# Side-chain swaps in a nanobody against a DRBM domain-containing protein

The target is a DRBM domain-containing protein from Gymnopus androsaceus JB14.

Target sequence: MAEHPRTALNNWSARTGKNIFYQEQRFGPQHAEVWIVKVYVDGEQYGAGQATRKETAKEAAAIQAVNVLRNYGHQV

Starting nanobody, numbered sequentially along the chain: QVQLVESGGGLVQAGGSLRLSCAASRSDFSISSMGWYRQAPGKQRELVADINSFGSTLYADSVKGRFTIARDNAKNTAYLQMNSLKPEDTAVYYCNAVEKGEFGKELWGQGTQVTVSS

Backbone model:
Amino acid sequence: MAEHPRTALNNWSARTGKNIFYQEQRFGPQHAEVWIVKVYVDGEQYGAGQATRKETAKEAAAIQAVNVLRNYGHQV
Amino acid sequence: QVQLVESGGGLVQAGGSLRLSCAASRSDFSISSMGWYRQAPGKQRELVADINSFGSTLYADSVKGRFTIARDNAKNTAYLQMNSLKPEDTAVYYCNAVEKGEFGKELWGQGTQVTVSS
Repeated sequence: MAEHPRTALNNWSARTGKNIFYQEQRFGPQHAEVWIVKVYVDGEQYGAGQATRKETAKEAAAIQAVNVLRNYGHQV
Repeated sequence: QVQLVESGGGLVQAGGSLRLSCAASRSDFSISSMGWYRQAPGKQRELVADINSFGSTLYADSVKGRFTIARDNAKNTAYLQMNSLKPEDTAVYYCNAVEKGEFGKELWGQGTQVTVSS
């Protein structure tokens, strides 16, 4: 079981040479912002997340991406 | 040039339903994800729903359980089923698509008005 999905993606990226890119977008004023983070693997979106904190949105996106990769048989 | 063609907006009473559609104008355009954002007057644009090519979805908290996004990859078309509509759902809804590839080029529709009367 992965401790953190972002760590799992980063380790998998290092092992496989696949490129992981996080697109981060902020909406709303600074005191009421909402973050959308999307995870791309070699240019294709594998996950997305939303939260009021950037790191929380990034974690949610990574969880989705790990699930997709595992469903396709990758050792993430 | 690829365009996103949106349809399905309009006026509906609270509690009603609408179904939005968004189709890319060319079938040879490779799309990574599709979704909708919305913007009400005086407010900033916000994500409503997103779906990737694997079927994984993301919804804004304000629409979870009421809206469902789906896509037909063969038609390069996404659908947003909007149920249990509320006056606060009133906005211009913009379709968004992201091209597959190293740059992730975004495409945006012209927007369609959804108005929910109380």

All structures and binding outcomes here are predictions of the interface and its quality, untested by experiment.

1. What does S56D, in the binder's CDR2, do to the starting design, the first parent? Result: a large predicted loss. S56 rests against target Q64, whereas the mutant cannot be placed on the target with confidence. The swap adds a negative charge, but that old contact does not explain so large a drop. The parent stays.

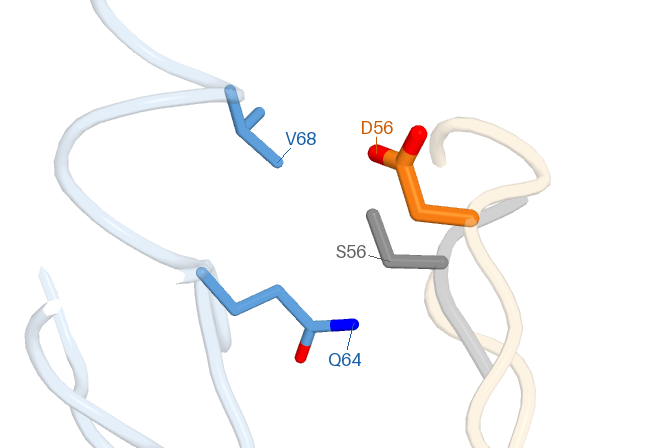
S56D beside target Q64 and V68, with the old side chain gray, the new one orange and target residues blue. The close-ups each come from a single predicted structure, whose polar contacts are dashed; only those that persist from model to model count as bonds in the text.

2. How does the CDR2 mutant D50K+T57D+Y59F fare? Result: computed binding goes down sharply, and no reliable pose emerges. In the parent, D50 forms a salt bridge with target K38 and a hydrogen bond with target Q45, the T57 backbone bonds to target Q64, and Y59 only grazes target Q50. Facing K38 with another lysine plausibly turns attraction into repulsion, though that swap is not tested alone.

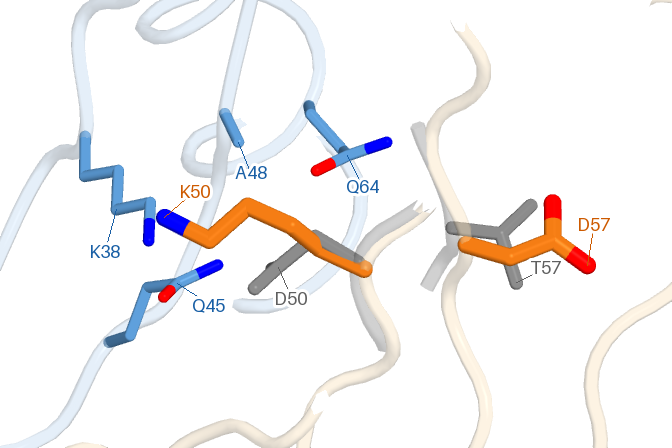
D50K+T57D laid onto the parent's pose, with target K38, Q45, A48 and Q64.

3. What follows from F54L+S56D+L58F, also in CDR2? Result: a predicted gain, making this the new parent. The smaller L54 keeps target E44 and Y72 but gives up Y46 and V68. D56 leaves target Q64 to hydrogen-bond with Y72. Where L58 lay on target A48, G49 and Q50, F58 covers Q45, Y46, G47 and Q64. Binder S33 and Y37 gain hydrogen bonds to target Y40 and Q25, respectively, while binder T57 loses its bond. Since S56D alone is a predicted loss, its effect seems to depend on its neighbors.

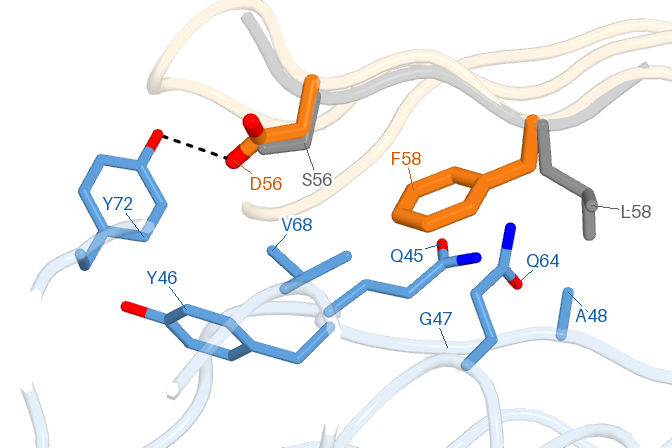
L58F+S56D with the old binder laid onto the new pose, showing target Q45 to A48, Q64, V68 and Y72.

4. What is the effect of S33F+D56M+E102N, one swap in each CDR? Result: it is expected to reduce affinity greatly, and the modelled complex is uncertain. The parent's S33 hydrogen-bonds to target Y40 and Q45, and its D56 to target Y72, while its E102 has no consistent partner. Replacing two polar groups with hydrophobic ones probably forfeits those bonds.

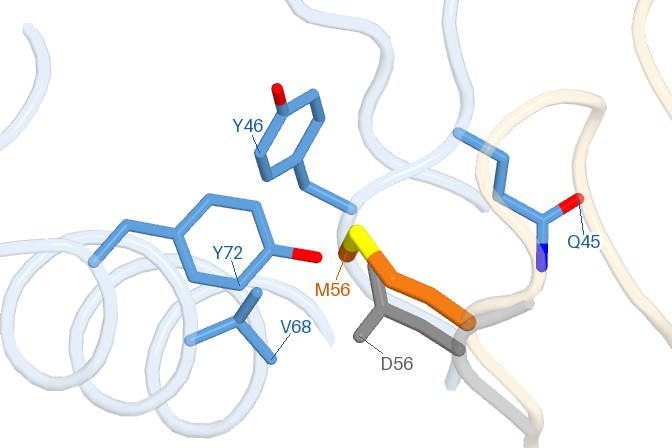
D56M with target Q45, Y46, V68 and Y72.

5. How does D56H alone compare with the parent? Result: computed binding goes down. H56 leans on target V68 but loses aspartate's packing and hydrogen bond with target Y72. In this setting, a short carboxylate appears to suit the tyrosine hydroxyl better than an imidazole ring does, and D56 stays.

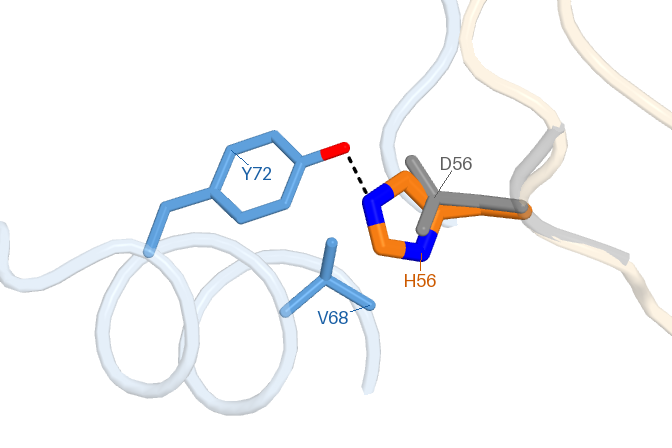
D56H with target V68 and Y72.

6. What happens with S33H+N52V+L54R? Result: a large predicted loss, with no dependable pose. In the parent, S33 bonds to target Y40 and Q45, N52 bonds to the backbone of target Q45, and L54 touches target E44 and Y72. Valine cannot make asparagine's side-chain bond, and histidine may crowd the serine's site, but the three effects cannot be separated.

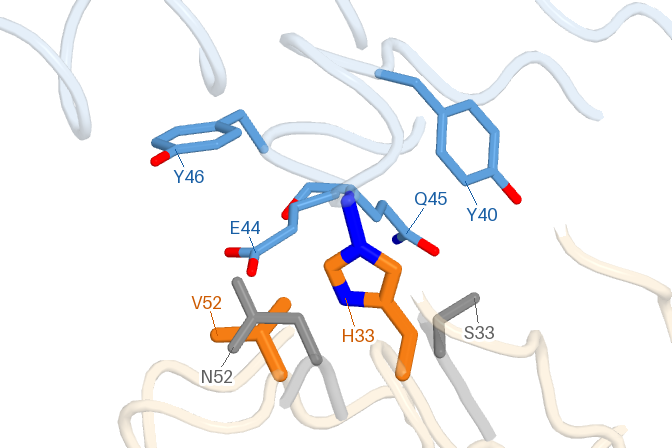
S33H+N52V with target Y40, E44, Q45 and Y46.

7. Which way does S32N+F58L move the prediction? Result: computed binding goes far down, and the binder's placement becomes unclear. The parent's S32, in CDR1, bonds to the backbone of target G43, and its F58 spreads over target Q45 to G47 and Q64. Both mutants that pair L58 with D56 fare badly, which suggests that the aspartate needs the ring nearby, although S32N may also contribute.

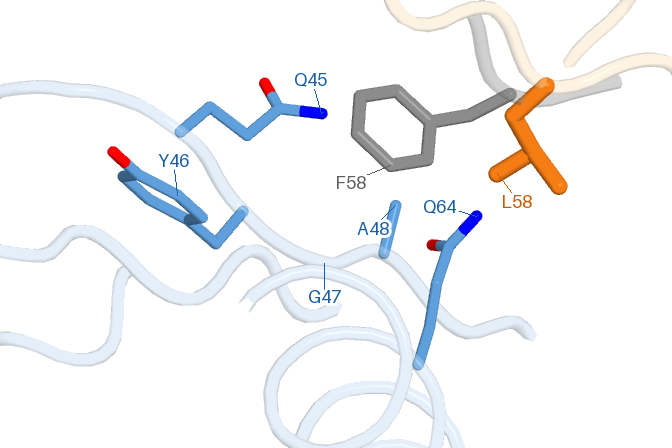
F58L with target Q45 to A48 and Q64.

8. What does D50Y+E106I do? Result: the pair is expected to reduce affinity severely, and it yields no trustworthy pose. Binder D50 pairs with target K38, while E106, in CDR3, hydrogen-bonds to target Q23 and Q25. Both carboxylates are removed, likely leaving these polar residues on the target's strands without suitable partners.

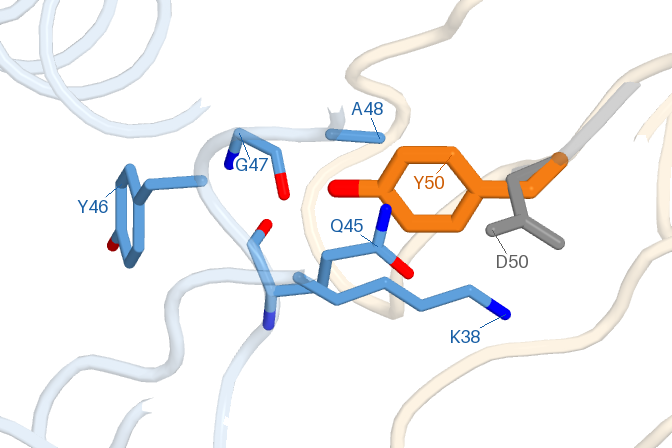
D50Y laid onto the parent's pose, with target K38 and Q45 to A48.

9. How does F58G+E106T perform? Result: a large predicted loss, without a settled pose. Glycine removes the whole ring that covers target Q45 to G47 and Q64. Threonine is still polar but may be too short to reach target Q23 and Q25 as glutamate does. Either swap could be responsible.

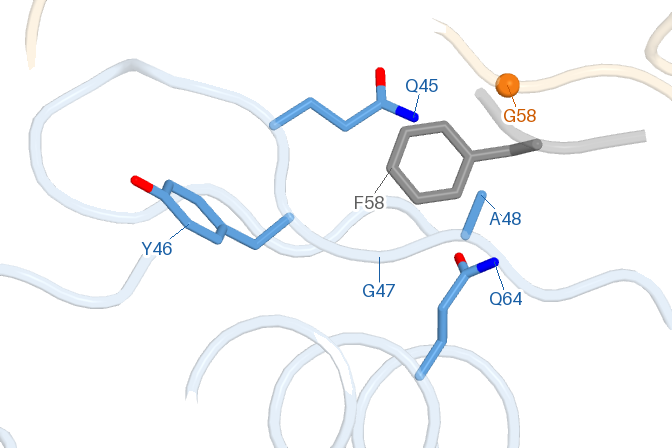
F58G with target Q45 to A48 and Q64.

10. What comes of S53T+D56N+F58K in CDR2? Result: computed binding goes down steeply, and no pose is convincing. The parent's S53 bonds to target E44, and its D56 to target Y72. Their replacements can still form hydrogen bonds in principle, while F58K trades a flat ring for a flexible, charged chain. That is the biggest chemical change, but its share of the loss is unknown.

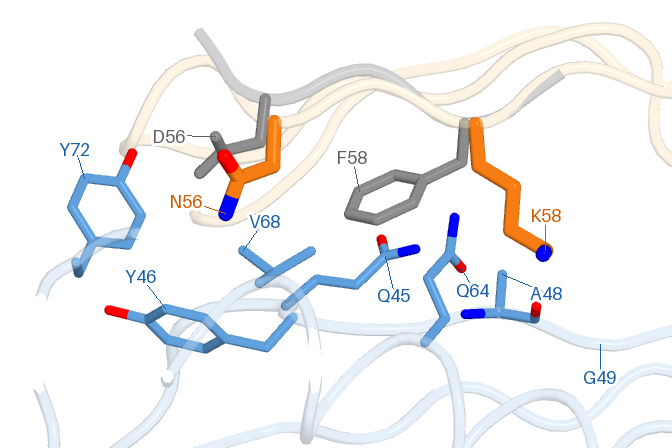
F58K+D56N laid onto the parent's pose, with target residues including Q45, Y46, Q64 and Y72.

11. How does V98R+F103P in CDR3 compare? Result: it is expected to enhance affinity and becomes the parent. R98 keeps valine's contact with target Y40 and adds a hydrogen bond to it. P103 sits against target F21, which F103 only brushed. Arginine's reach and proline's restraint on the loop could each help, even as binder L54 loses touch with target E44.

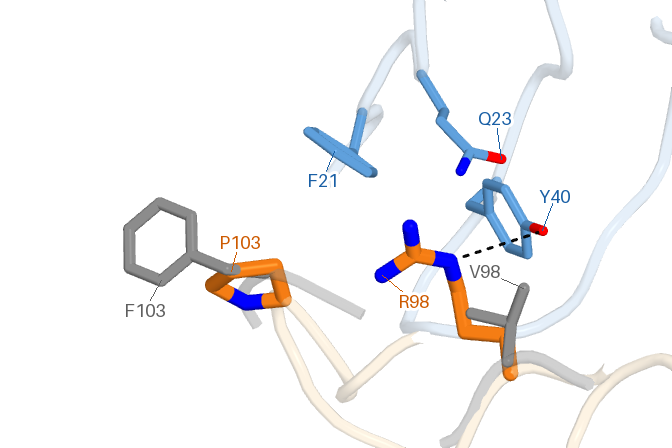
V98R+F103P with target F21, Q23 and Y40.

12. What happens when CDR1 takes S32Y+S33W? Result: a large predicted loss. Y32 lies against target G43 and E44, and W33 against target K38, Y40 and Q45, but the serines' hydrogen bonds to the G43 backbone, Y40 and Q45 disappear. Aromatic bulk seems a poor substitute for small hydroxyl groups on this polar patch.

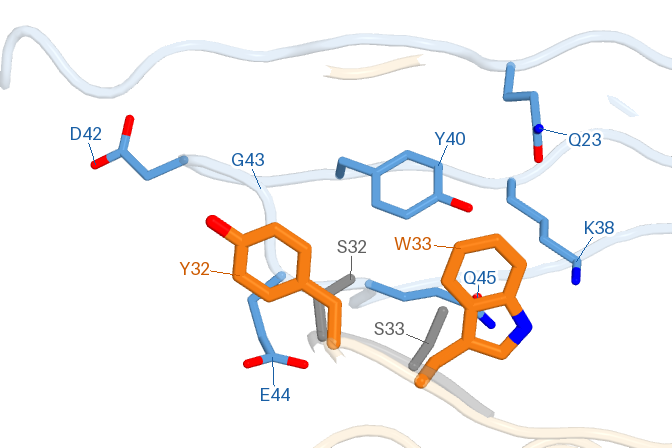
S33W+S32Y with target residues including K38, Y40, G43, E44 and Q45.

13. What is predicted for S33G+D56T+F58I? Result: computed binding goes down by a wide margin. G33 has none of serine's steady contacts, T56 touches target Y46 and Y72 without the hydrogen bond, and I58 retains only target Y46 and Q64. The binder shifts, and its S32 and Y37 lose their bonds to target G43 and Q25. New framework contacts with target I36 and Q50 apparently fail to compensate.

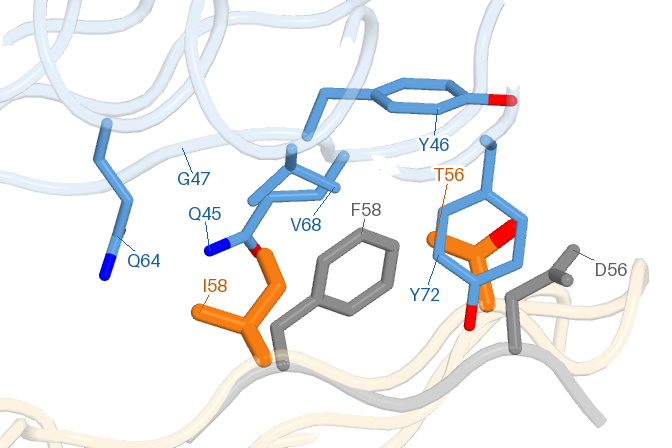
F58I+D56T with the old binder laid onto the new pose, showing target Q45 to G47, Q64, V68 and Y72.

14. Where does S53R+L54F+E102F stand against the parent? Result: it is expected to reduce affinity. R53 replaces serine's hydrogen bonds to target E44 with a salt bridge, and F54 reaches target E44 and Y46 as well as Y72. F102 removes a negative charge near target D42, but also the bonds that E102 makes in this parent to target N19 and the G43 backbone. The lost hydrogen bonds may outweigh the added contacts.

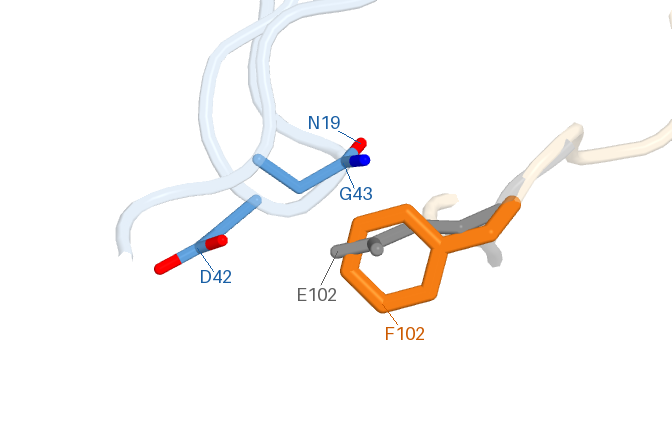
E102F with target N19, D42 and G43.

15. What does the single CDR2 swap N52Y do? Result: computed binding goes up, and the mutant becomes the parent. N52 touches target E44 and Q45 and bonds to the Q45 backbone. Y52 instead stretches across target Q45, Y46, G47 and Q64, hydrogen-bonding to Q64 and the A48 backbone. Binder T57 also regains its backbone bond to target Q64. Target G47, having no side chain, probably leaves room for a ring whose hydroxyl can reach polar partners beyond.

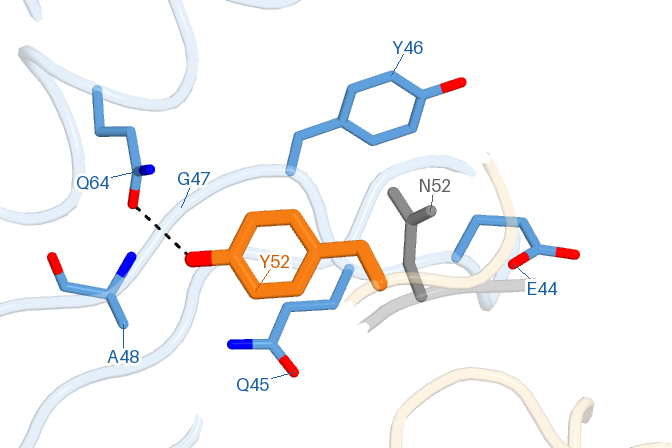
N52Y with target E44 to A48 and Q64.

16. How does Y52L+D56V fare? Result: a large predicted loss. L52 reaches only target Q45 and Y46, losing tyrosine's bonds to A48 and Q64. V56 touches target V68 and Y72 but cannot bond to the Y72 hydroxyl as D56 does. Hydrophobic contact alone seems insufficient across this pair of positions.

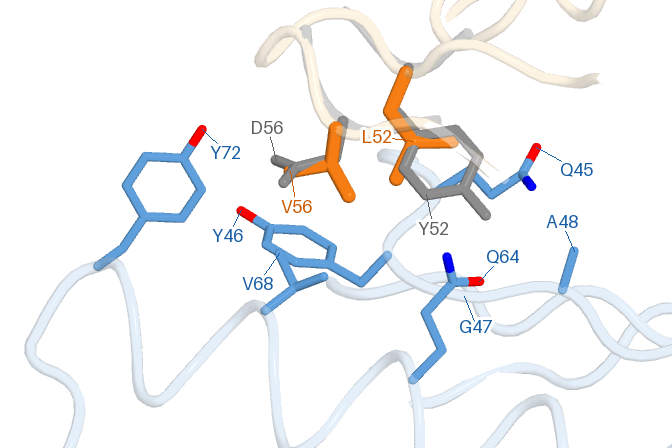
Y52L+D56V with target Q45 to A48, Q64, V68 and Y72.

17. What follows from Y52N+D56S, which restores two starting residues? Result: it is expected to reduce affinity substantially, so the parent stays. N52 recovers its bond to the backbone of target Q45 but lacks tyrosine's reach to A48 and Q64. S56 keeps contact with target V68 and loses the bond to Y72. The drop is larger than the gain from N52Y alone, suggesting that D56 also contributes.

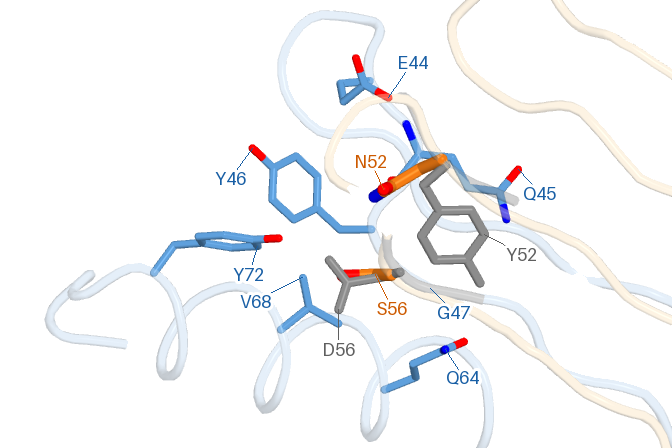
Y52N+D56S with target E44 to G47, Q64, V68 and Y72.

The best design is mutant 15, which carries N52Y+F54L+S56D+L58F+V98R+F103P and shows a large predicted gain over the start.

Final sequence: QVQLVESGGGLVQAGGSLRLSCAASRSDFSISSMGWYRQAPGKQRELVADIYSLGDTFYADSVKGRFTIARDNAKNTAYLQMNSLKPEDTAVYYCNAREKGEPGKELWGQGTQVTVSS

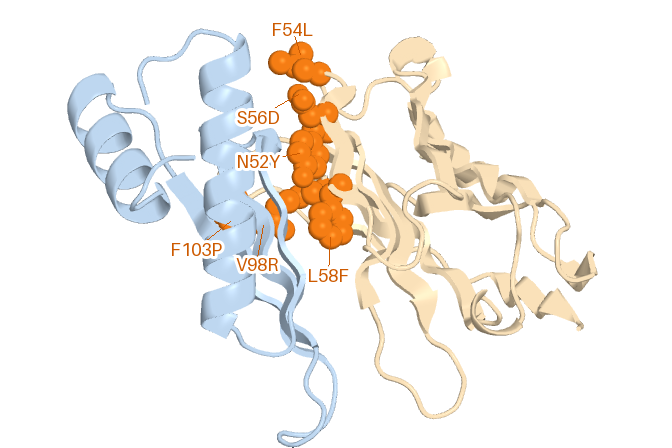
The final complex, with the target pale blue, the binder pale orange and side chains that differ from the start as orange spheres.

Against this target, the predictions favor a CDR2 that covers the target's E44 to A48 strand and the nearby helix with both packing and hydrogen bonds. Tyrosine at binder position 52 has the clearest support, as the only gain from a lone swap. D56 is favored opposite target Y72 when accompanied by binder L54 and F58. R98, against target Y40, is favored together with binder P103, although neither its hydrogen bond nor the proline's packing persists in the final model.

The predictions also favor keeping small hydroxyl side chains at binder positions 32, 33 and 53, an acid at 50 facing target K38, and glutamate at 106 facing target Q23 and Q25, though this evidence comes from combined swaps. They disfavor mutants that put bulk in CDR1, remove the ring at 58 while D56 is present, or trade hydrogen-bonding side chains for purely hydrophobic ones.